# Recognizing a loop-rich surface of YdfQ with a helical minibinder

A protein surface that mixes nonpolar and charged side chains sets its partner two tasks: to shield the former from water, and to approach the latter without leaving a charge buried and unpaired. The thioredoxin-like protein YdfQ from Bacillales posed this problem at a site formed largely by loops, where a 94-residue helical minibinder was varied one substitution at a time. All structures and changes in binding described here were predicted, not measured.

Target sequence: MKKVHELTTIKMTEEFLQNHALSFLFVSRPDCSVCHAVLPKLRELLDKYPQIHLGHIDASKVEEVAEKFLIFTVPIMLLMIEGKEYIREDRFVRFDQLEEKLDQIYEMYTE

Starting binder sequence: QEVEAFARELERIRAELRREGVTEDEIWEVLGGLGDLFREFLLAGITDENRDRFMASVREFLAEALRDNPELAERLVDRMEQFMERFMEKHRAQ

Computed backbone of the complex, before any changes:
């Protein structure tokens, strides 16, 4: 099961992005029941990609993430490559389509 | 600040949609769509031209998303227009 890095400050988030060229951010809030259902499925998918590191951010505790990543609703799932956003999914994520996008990007990046 | 101002406006819209009896799933689709449009606006740059394009997109989106309640759709468009007038004034003052 993909390890989840808990990112509890904006500084930790920025360091996470600096330390991992392929970073996947999962942004949630405690009152988001859909977030609880999405995270296990995301972890299962990301097991396929060893070089993608998964970080979780509670937007109620790290209020700066909304401004930094232009987040207005949760859940938000972001693939960051060298600090730049390449994929953005919301609560209506289609995991088969996300997998296709990740397969293409991962192959290009890890060749 | 700019993100917070819009997020507060979305909460007001959420409250109105609830009062009108819109389902939670439909509410989240509306809020998500408006968020996507505003993000595109911010990334394109805060200009009168992009504000007009944003409002055109909002009008089209809400007309479709709330086609069963065109009066509600028009009220939300008007609300967003008023928000954007205040938003653009505040941005220019910075």
């Amino acid at each position: 099961m993909k390890k989840v890095h808990e990112l509890t400050t904006i500084k930790m988030t920025e360091e996470f992005l600096q330390n991992h060229a392929l970073s996947f951010l999962f942004v949630s809030r405690p009152d988001c029941s859909v977030c609880h259902a999405v995270l296990p499925k995301l972890r299962e998918l990301l097991d396929k990609y060893p070089q993608i590191h998964l970080g979780h951010i509670d937007a109620s505790k790290v209020e700066e993430v909304a401004e930094k990543f232009l987040i207005f609703t949760v859940p938000i799932m972001l693939l960051m490559i060298e600090g730049k956003e390449y994929i953005r999914e919301d609560r209506f994520v289609r995991f088969d389509q996300l997998e296709e996008k990740l397969d293409q990007i991962y192959e290009m990046y890890t060749e | 600040q700019e993100v917070e101002a819009f997020a507060r406006e979305l909460e007001r819209i959420r409250a109105e949609l609830r009062r009108e009896g819109v389902t939670e799933d439909e509410i989240w689709e509306v809020l998500g769509g408006l968020g996507d449009l505003f993000r595109e606006f911010l990334l394109a740059g805060i200009t009168d031209e992009n504000r007009d394009r944003f409002m055109a997109s909002v009008r089209e989106f809400l007309a479709e998303a709330l086609r069963d309640n065109p009066e509600l759709a028009e009220r939300l468009v008007d609300r967003m227009e008023q928000f954007m007038e205040r938003f653009m004034e505040k941005h220019r003052a910075q």

The binder met the target with its first two helices. Helix 1 lay against target Ala66, Glu67 and Phe72, while helix 2 ran across target Leu70, Phe72, Thr73, Arg91 and Phe92 in the loops and reached the strand residues Glu85 and Arg88. Each variant was made from the running best, initially this design, and compared with it.

## Leu10Phe

The predicted consequence of Leu10Phe for complex formation was a large loss. Leu10, on binder helix 1, had rested against target Phe72, and the variant could not be placed reliably on the target. The larger, rigid ring may not have fitted the available space. Leucine was retained.

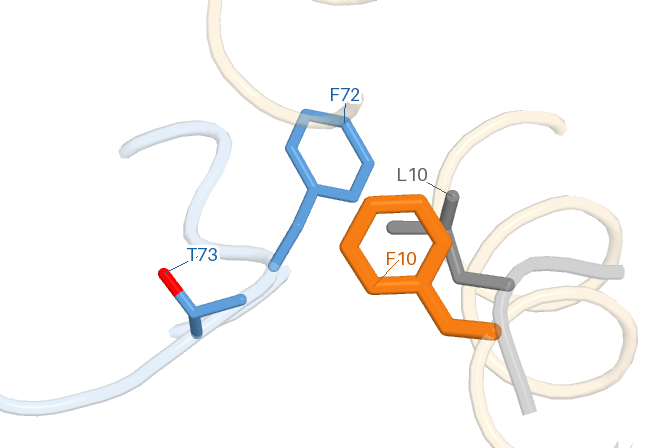
Leu10Phe beside target Phe72 and Thr73, with the old side chain gray, the new one orange and target residues blue. Dashes in these pictures mark polar contacts in a single prediction; the text counts only contacts that most of the models share.

## Arg39Glu

Arg39Glu was predicted to weaken binding greatly. From binder helix 2, the arginine had lain against target Leu70 and Arg88 and formed a salt bridge with target Glu85. Reversing the charge might have relieved repulsion from Arg88, but it also shortened the side chain and set an acid against Glu85. No dependable complex emerged to test that explanation, and arginine stayed.

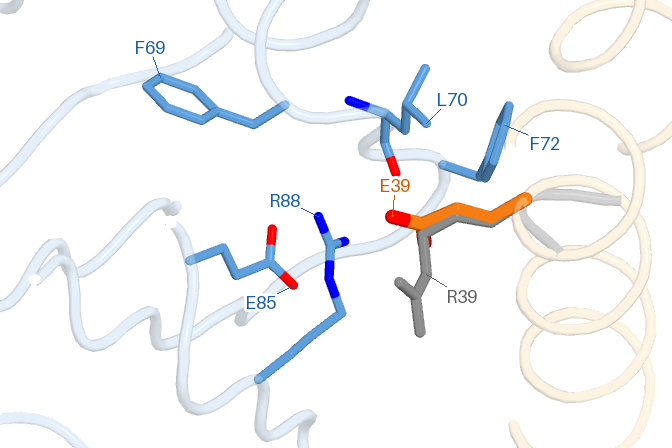
Arg39Glu laid onto the earlier design's pose, with target Phe69, Leu70, Phe72, Glu85 and Arg88.

## Phe6Met

For this binder, Phe6Met helped modelled binding greatly. Both side chains reached from helix 1 to target Phe72, so the contacts alone did not explain the gain. Flexible, unbranched methionine may have adapted to the target ring better than another ring could. This variant became the running best.

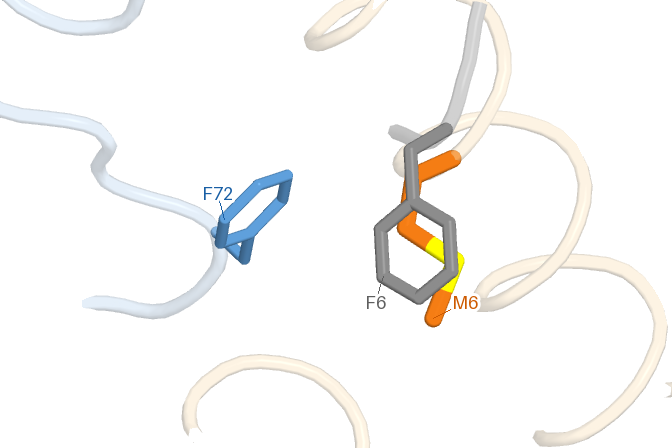
Phe6Met beside target Phe72.

## Trp28Glu

Trp28Glu brought a large loss in predicted complex formation. The tryptophan on binder helix 2 had covered target Thr73 and Arg91, whereas glutamate reached only Arg91. A salt bridge between binder Arg39 and target Glu85, absent from the running best, reappeared, but apparently could not replace the broad indole surface. The substitution was dropped.

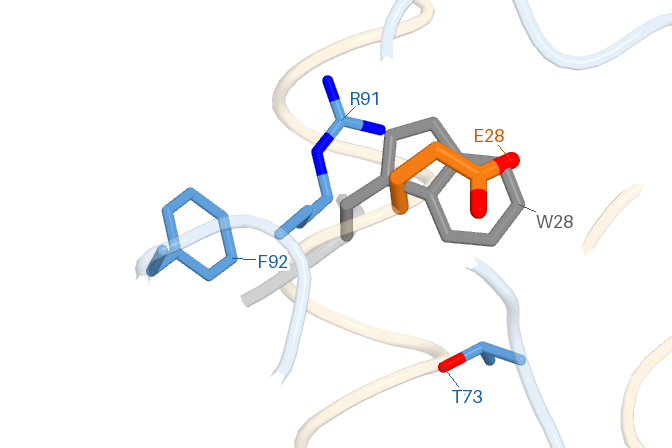
Trp28Glu with target Thr73, Arg91 and Phe92.

## Gly35Phe

Gly35Phe weakened computed binding to the target. Gly35 on binder helix 2 had only grazed target Phe72. Phenylalanine pressed against both Phe72 and Thr73, but the binder sat differently, suggesting that the ring had displaced a helix that glycine allowed to lie close. Glycine was kept.

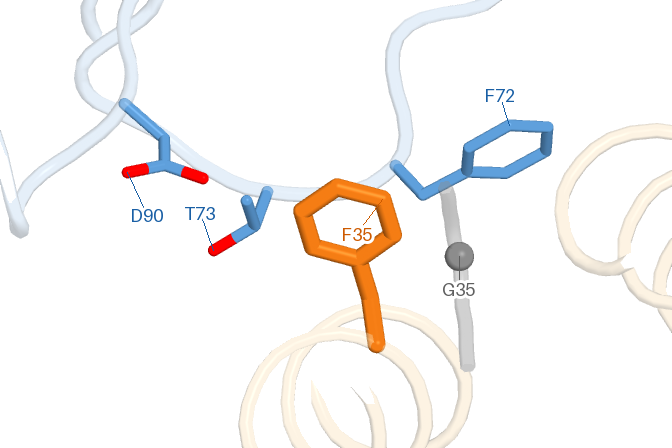
Gly35Phe with target Phe72, Thr73 and Asp90.

## Leu42Gln

Leu42Gln severely hindered predicted binding. Leu42 on binder helix 2 had made only glancing contact with target Leu70 and Phe72, yet the variant had no trustworthy docked arrangement. A polar amide may have been costly beside these nonpolar groups, or may have disturbed the binder's own packing. The running best stood.

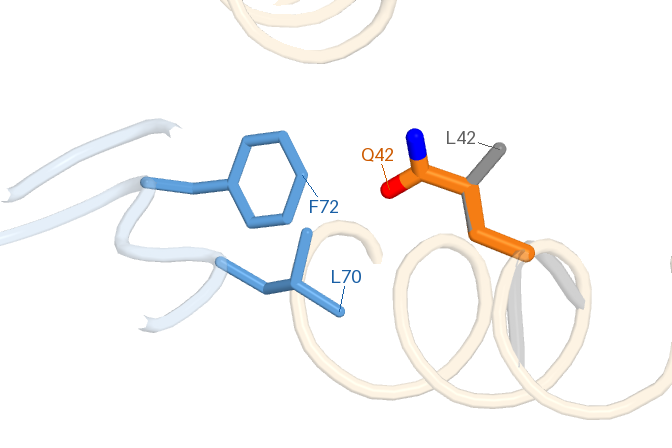
Leu42Gln laid onto the earlier design's pose, with target Leu70 and Phe72.

## Met6Val

For complex formation, the computed result of Met6Val was a large loss. Binder Met6 had leaned on target Phe72, and with valine the binder's placement became uncertain. Valine is shorter, branches next to the backbone and is less suited to helices, any of which could have contributed. Methionine remained.

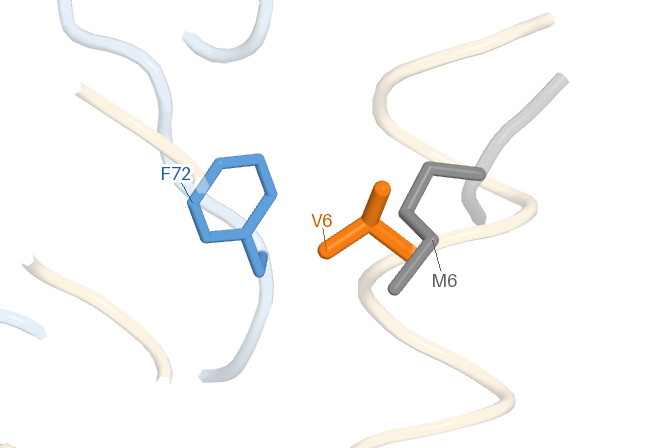
Met6Val beside target Phe72.

## Leu42Ala

Leu42Ala was predicted to weaken binding sharply. The leucine's light touch on target Leu70 and Phe72 gave way to no consistent contact, although binder Arg39 regained its salt bridge with target Glu85. Since nonpolar alanine fared badly, as glutamine had, the position probably needed leucine's hydrophobic bulk. Leucine was again retained.

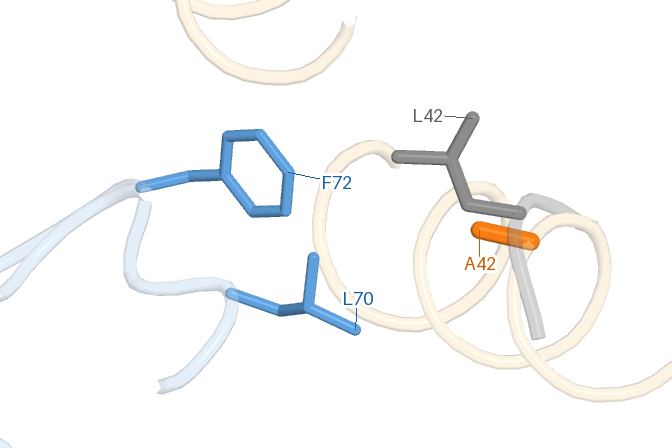
Leu42Ala with target Leu70 and Phe72.

## Glu29Arg

In this binder, Glu29Arg helped predicted binding. Both residues lay against target Phe92 from helix 2, and no new salt bridge accounted for the difference. Arginine's longer chain and flat, cationic tip generally suit an aromatic ring better than a carboxylate does, which may have applied here. Arg29 joined Met6 in the running best.

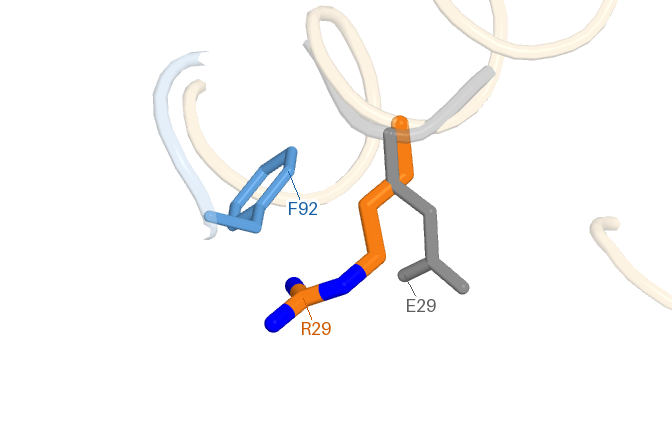
Glu29Arg beside target Phe92.

## Val3Lys

The modelled effect of Val3Lys on complex formation was a large loss. Val3 on binder helix 1 had nestled among target Ala66, Glu67, Leu70 and Phe72, and lysine gave no credible complex. Despite the nearby acid, this niche seemed to suit a compact nonpolar group better than a long, charged one. Valine stayed.

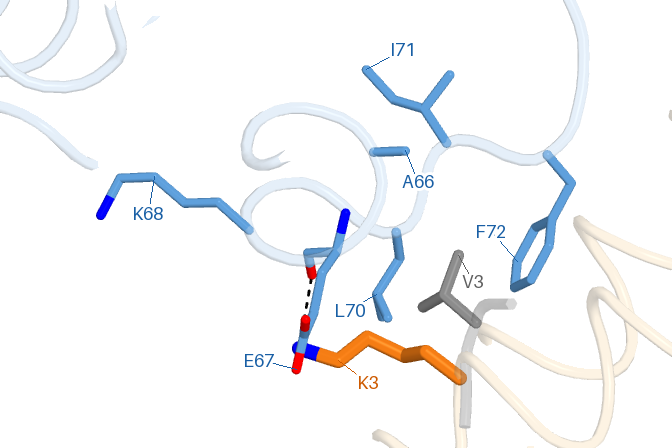
Val3Lys with target Ala66, Glu67, Lys68, Leu70, Ile71 and Phe72.

## Leu43Arg

Leu43Arg greatly weakened computed binding. On binder helix 2, arginine preserved the leucine's contact with target Leu70 and added a salt bridge to target Glu85, but also approached target Arg88. Repulsion and the cost of partly dehydrating a charge plausibly outweighed the new ion pair. The substitution was not carried forward.

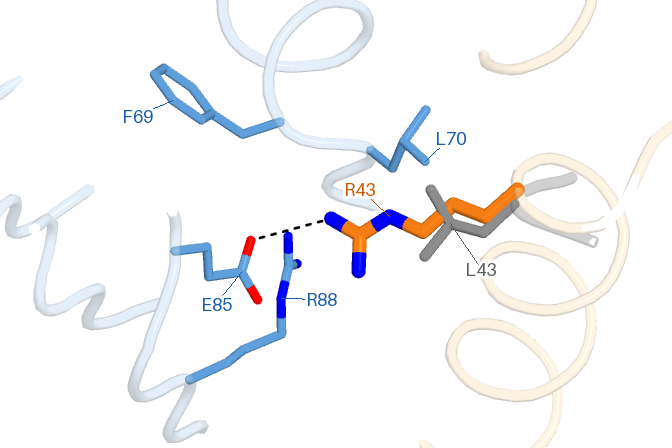
Leu43Arg with target Phe69, Leu70, Glu85 and Arg88.

## Trp28Tyr

For this binder, Trp28Tyr strongly hindered modelled binding. In the running best, binder Trp28 spanned target Thr73, Arg91 and Phe92, whereas tyrosine held the last two and lost Thr73. A smaller aromatic surface was apparently insufficient, and tryptophan was kept.

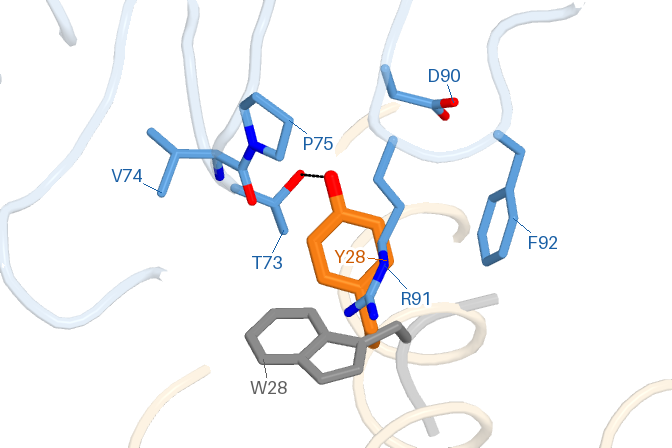
Trp28Tyr with target Thr73, Val74, Pro75, Asp90, Arg91 and Phe92.

## Ala7Asn

The predicted consequence of Ala7Asn for complex formation was a gain. Alanine on binder helix 1 had scarcely reached target Phe72. Asparagine settled against that ring and formed a hydrogen bond to the backbone of target Ile71. Loops often leave backbone groups available to a partner, and satisfying one probably helped to anchor the helix. Asn7 entered the running best alongside Met6 and Arg29.

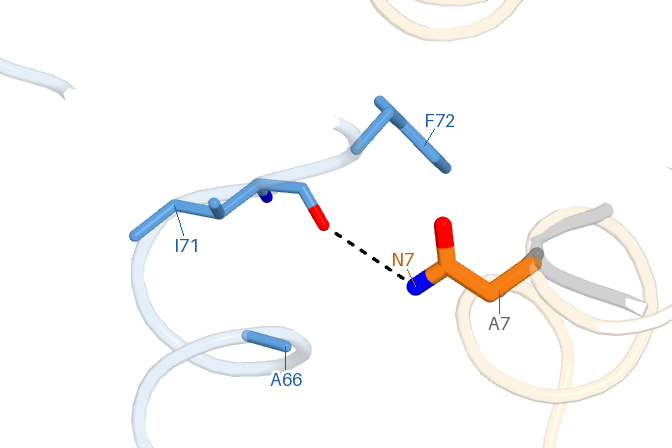
Ala7Asn with target Ala66, Ile71 and Phe72.

## Trp28Ala

Trp28Ala was predicted to weaken binding. Alanine kept contact with target Arg91 but gave up Thr73 and Phe92. Binder Arg39 newly touched target Phe72, seemingly too little to offset removal of the indole. The running best was unchanged.

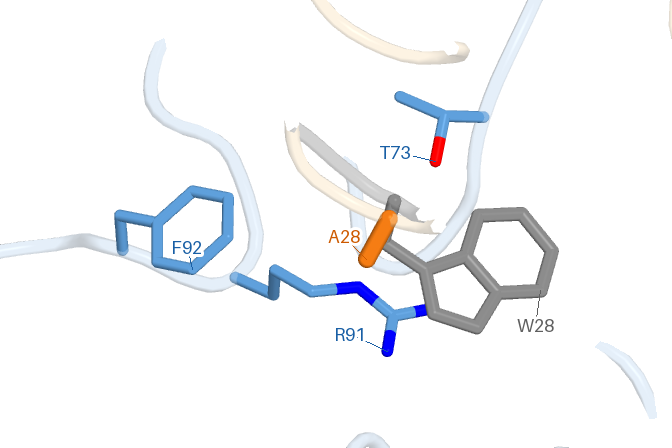
Trp28Ala with target Thr73, Arg91 and Phe92.

## Trp28Glu in the presence of Asn7 and Arg29

In this binder too, Trp28Glu hindered computed binding, though by a smaller margin than before. Glutamate now formed a salt bridge with target Arg91 while lying against it, but lost the tryptophan's contacts with target Thr73 and Phe92. The ion pair or the intervening substitutions may have softened the loss, although alanine had also escaped a severe penalty without any such pair. Tryptophan remained.

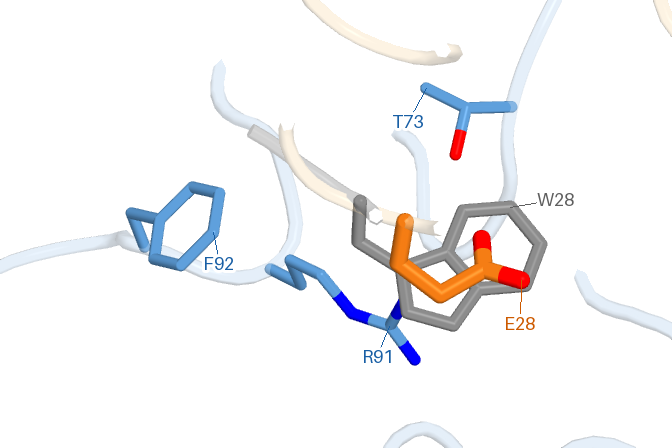
Trp28Glu beside target Thr73, Arg91 and Phe92.

## Met6Leu

Met6Leu led to a loss in predicted complex formation. Leucine still met target Phe72, and binder Glu2 gained a backbone hydrogen bond with target Glu67, but the bond from binder Asn7 to the target Ile71 backbone disappeared. The branched side chain may have nudged helix 1 enough to spoil its neighbor's geometry. Methionine was retained.

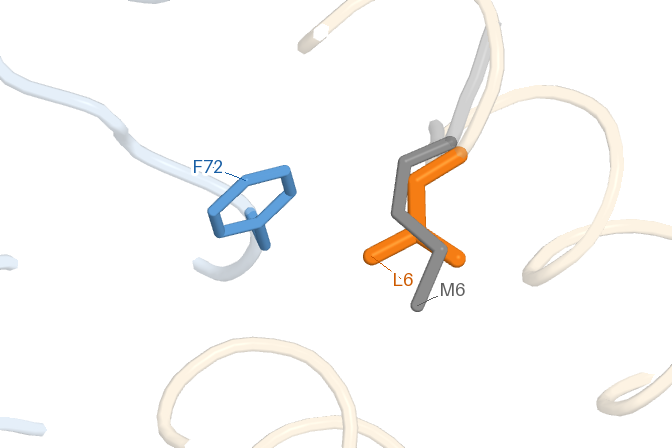
Met6Leu beside target Phe72.

## Phe38Glu

Phe38Glu weakened modelled binding greatly. The phenylalanine on binder helix 2 had lain against target Phe72, whereas glutamate made no lasting contact with the target and the binder docked differently. Replacing an aromatic ring with a charge probably broke up the nonpolar enclosure around Phe72. The substitution was discarded.

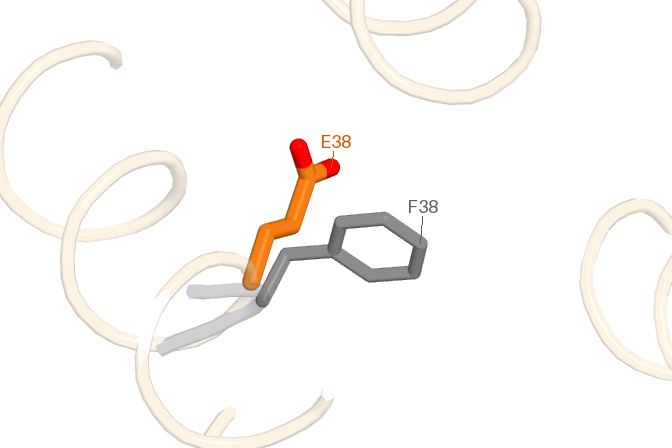
Phe38Glu, with the earlier binder laid onto the variant's pose.

## Phe6Met, Ala7Asn and Glu29Arg together

The best design overall carried Phe6Met, Ala7Asn and Glu29Arg. It was predicted to bind far better than the starting design, and its interface was modelled with confidence.

Final binder sequence: QEVEAMNRELERIRAELRREGVTEDEIWRVLGGLGDLFREFLLAGITDENRDRFMASVREFLAEALRDNPELAERLVDRMEQFMERFMEKHRAQ

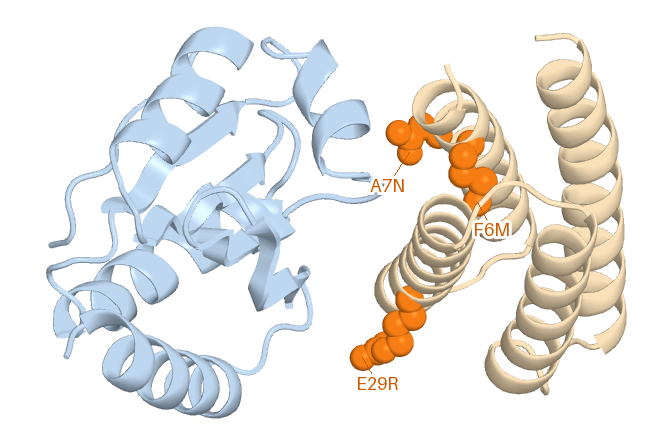
The whole final complex, with the target pale blue, the binder pale orange and the side chains that differ from the start as orange spheres.

The predictions favored a closely fitted, mostly nonpolar enclosure for target Phe72 and Leu70, built from binder Val3, Met6, Leu10, Phe38 and Leu43 and supported by Leu42. Shape appeared to matter along with hydrophobicity: flexible methionine was preferred to phenylalanine, valine or leucine at position 6, and leucine was preferred at 42 despite its slight contact. At the rim, the models favored asparagine at binder position 7 for a hydrogen bond to the target backbone, and arginine over glutamate at 39. Toward target Thr73, Arg91 and Phe92, they favored the broad ring of tryptophan at binder position 28, with arginine beside it at 29.

The predictions disfavored added aromatic bulk at binder positions 10 and 35, smaller side chains at 28 and 42, and polar or charged replacements at 3, 38, 42 and 43. Where a hydrophobic side chain was exchanged for one that formed a salt bridge, predicted binding fell.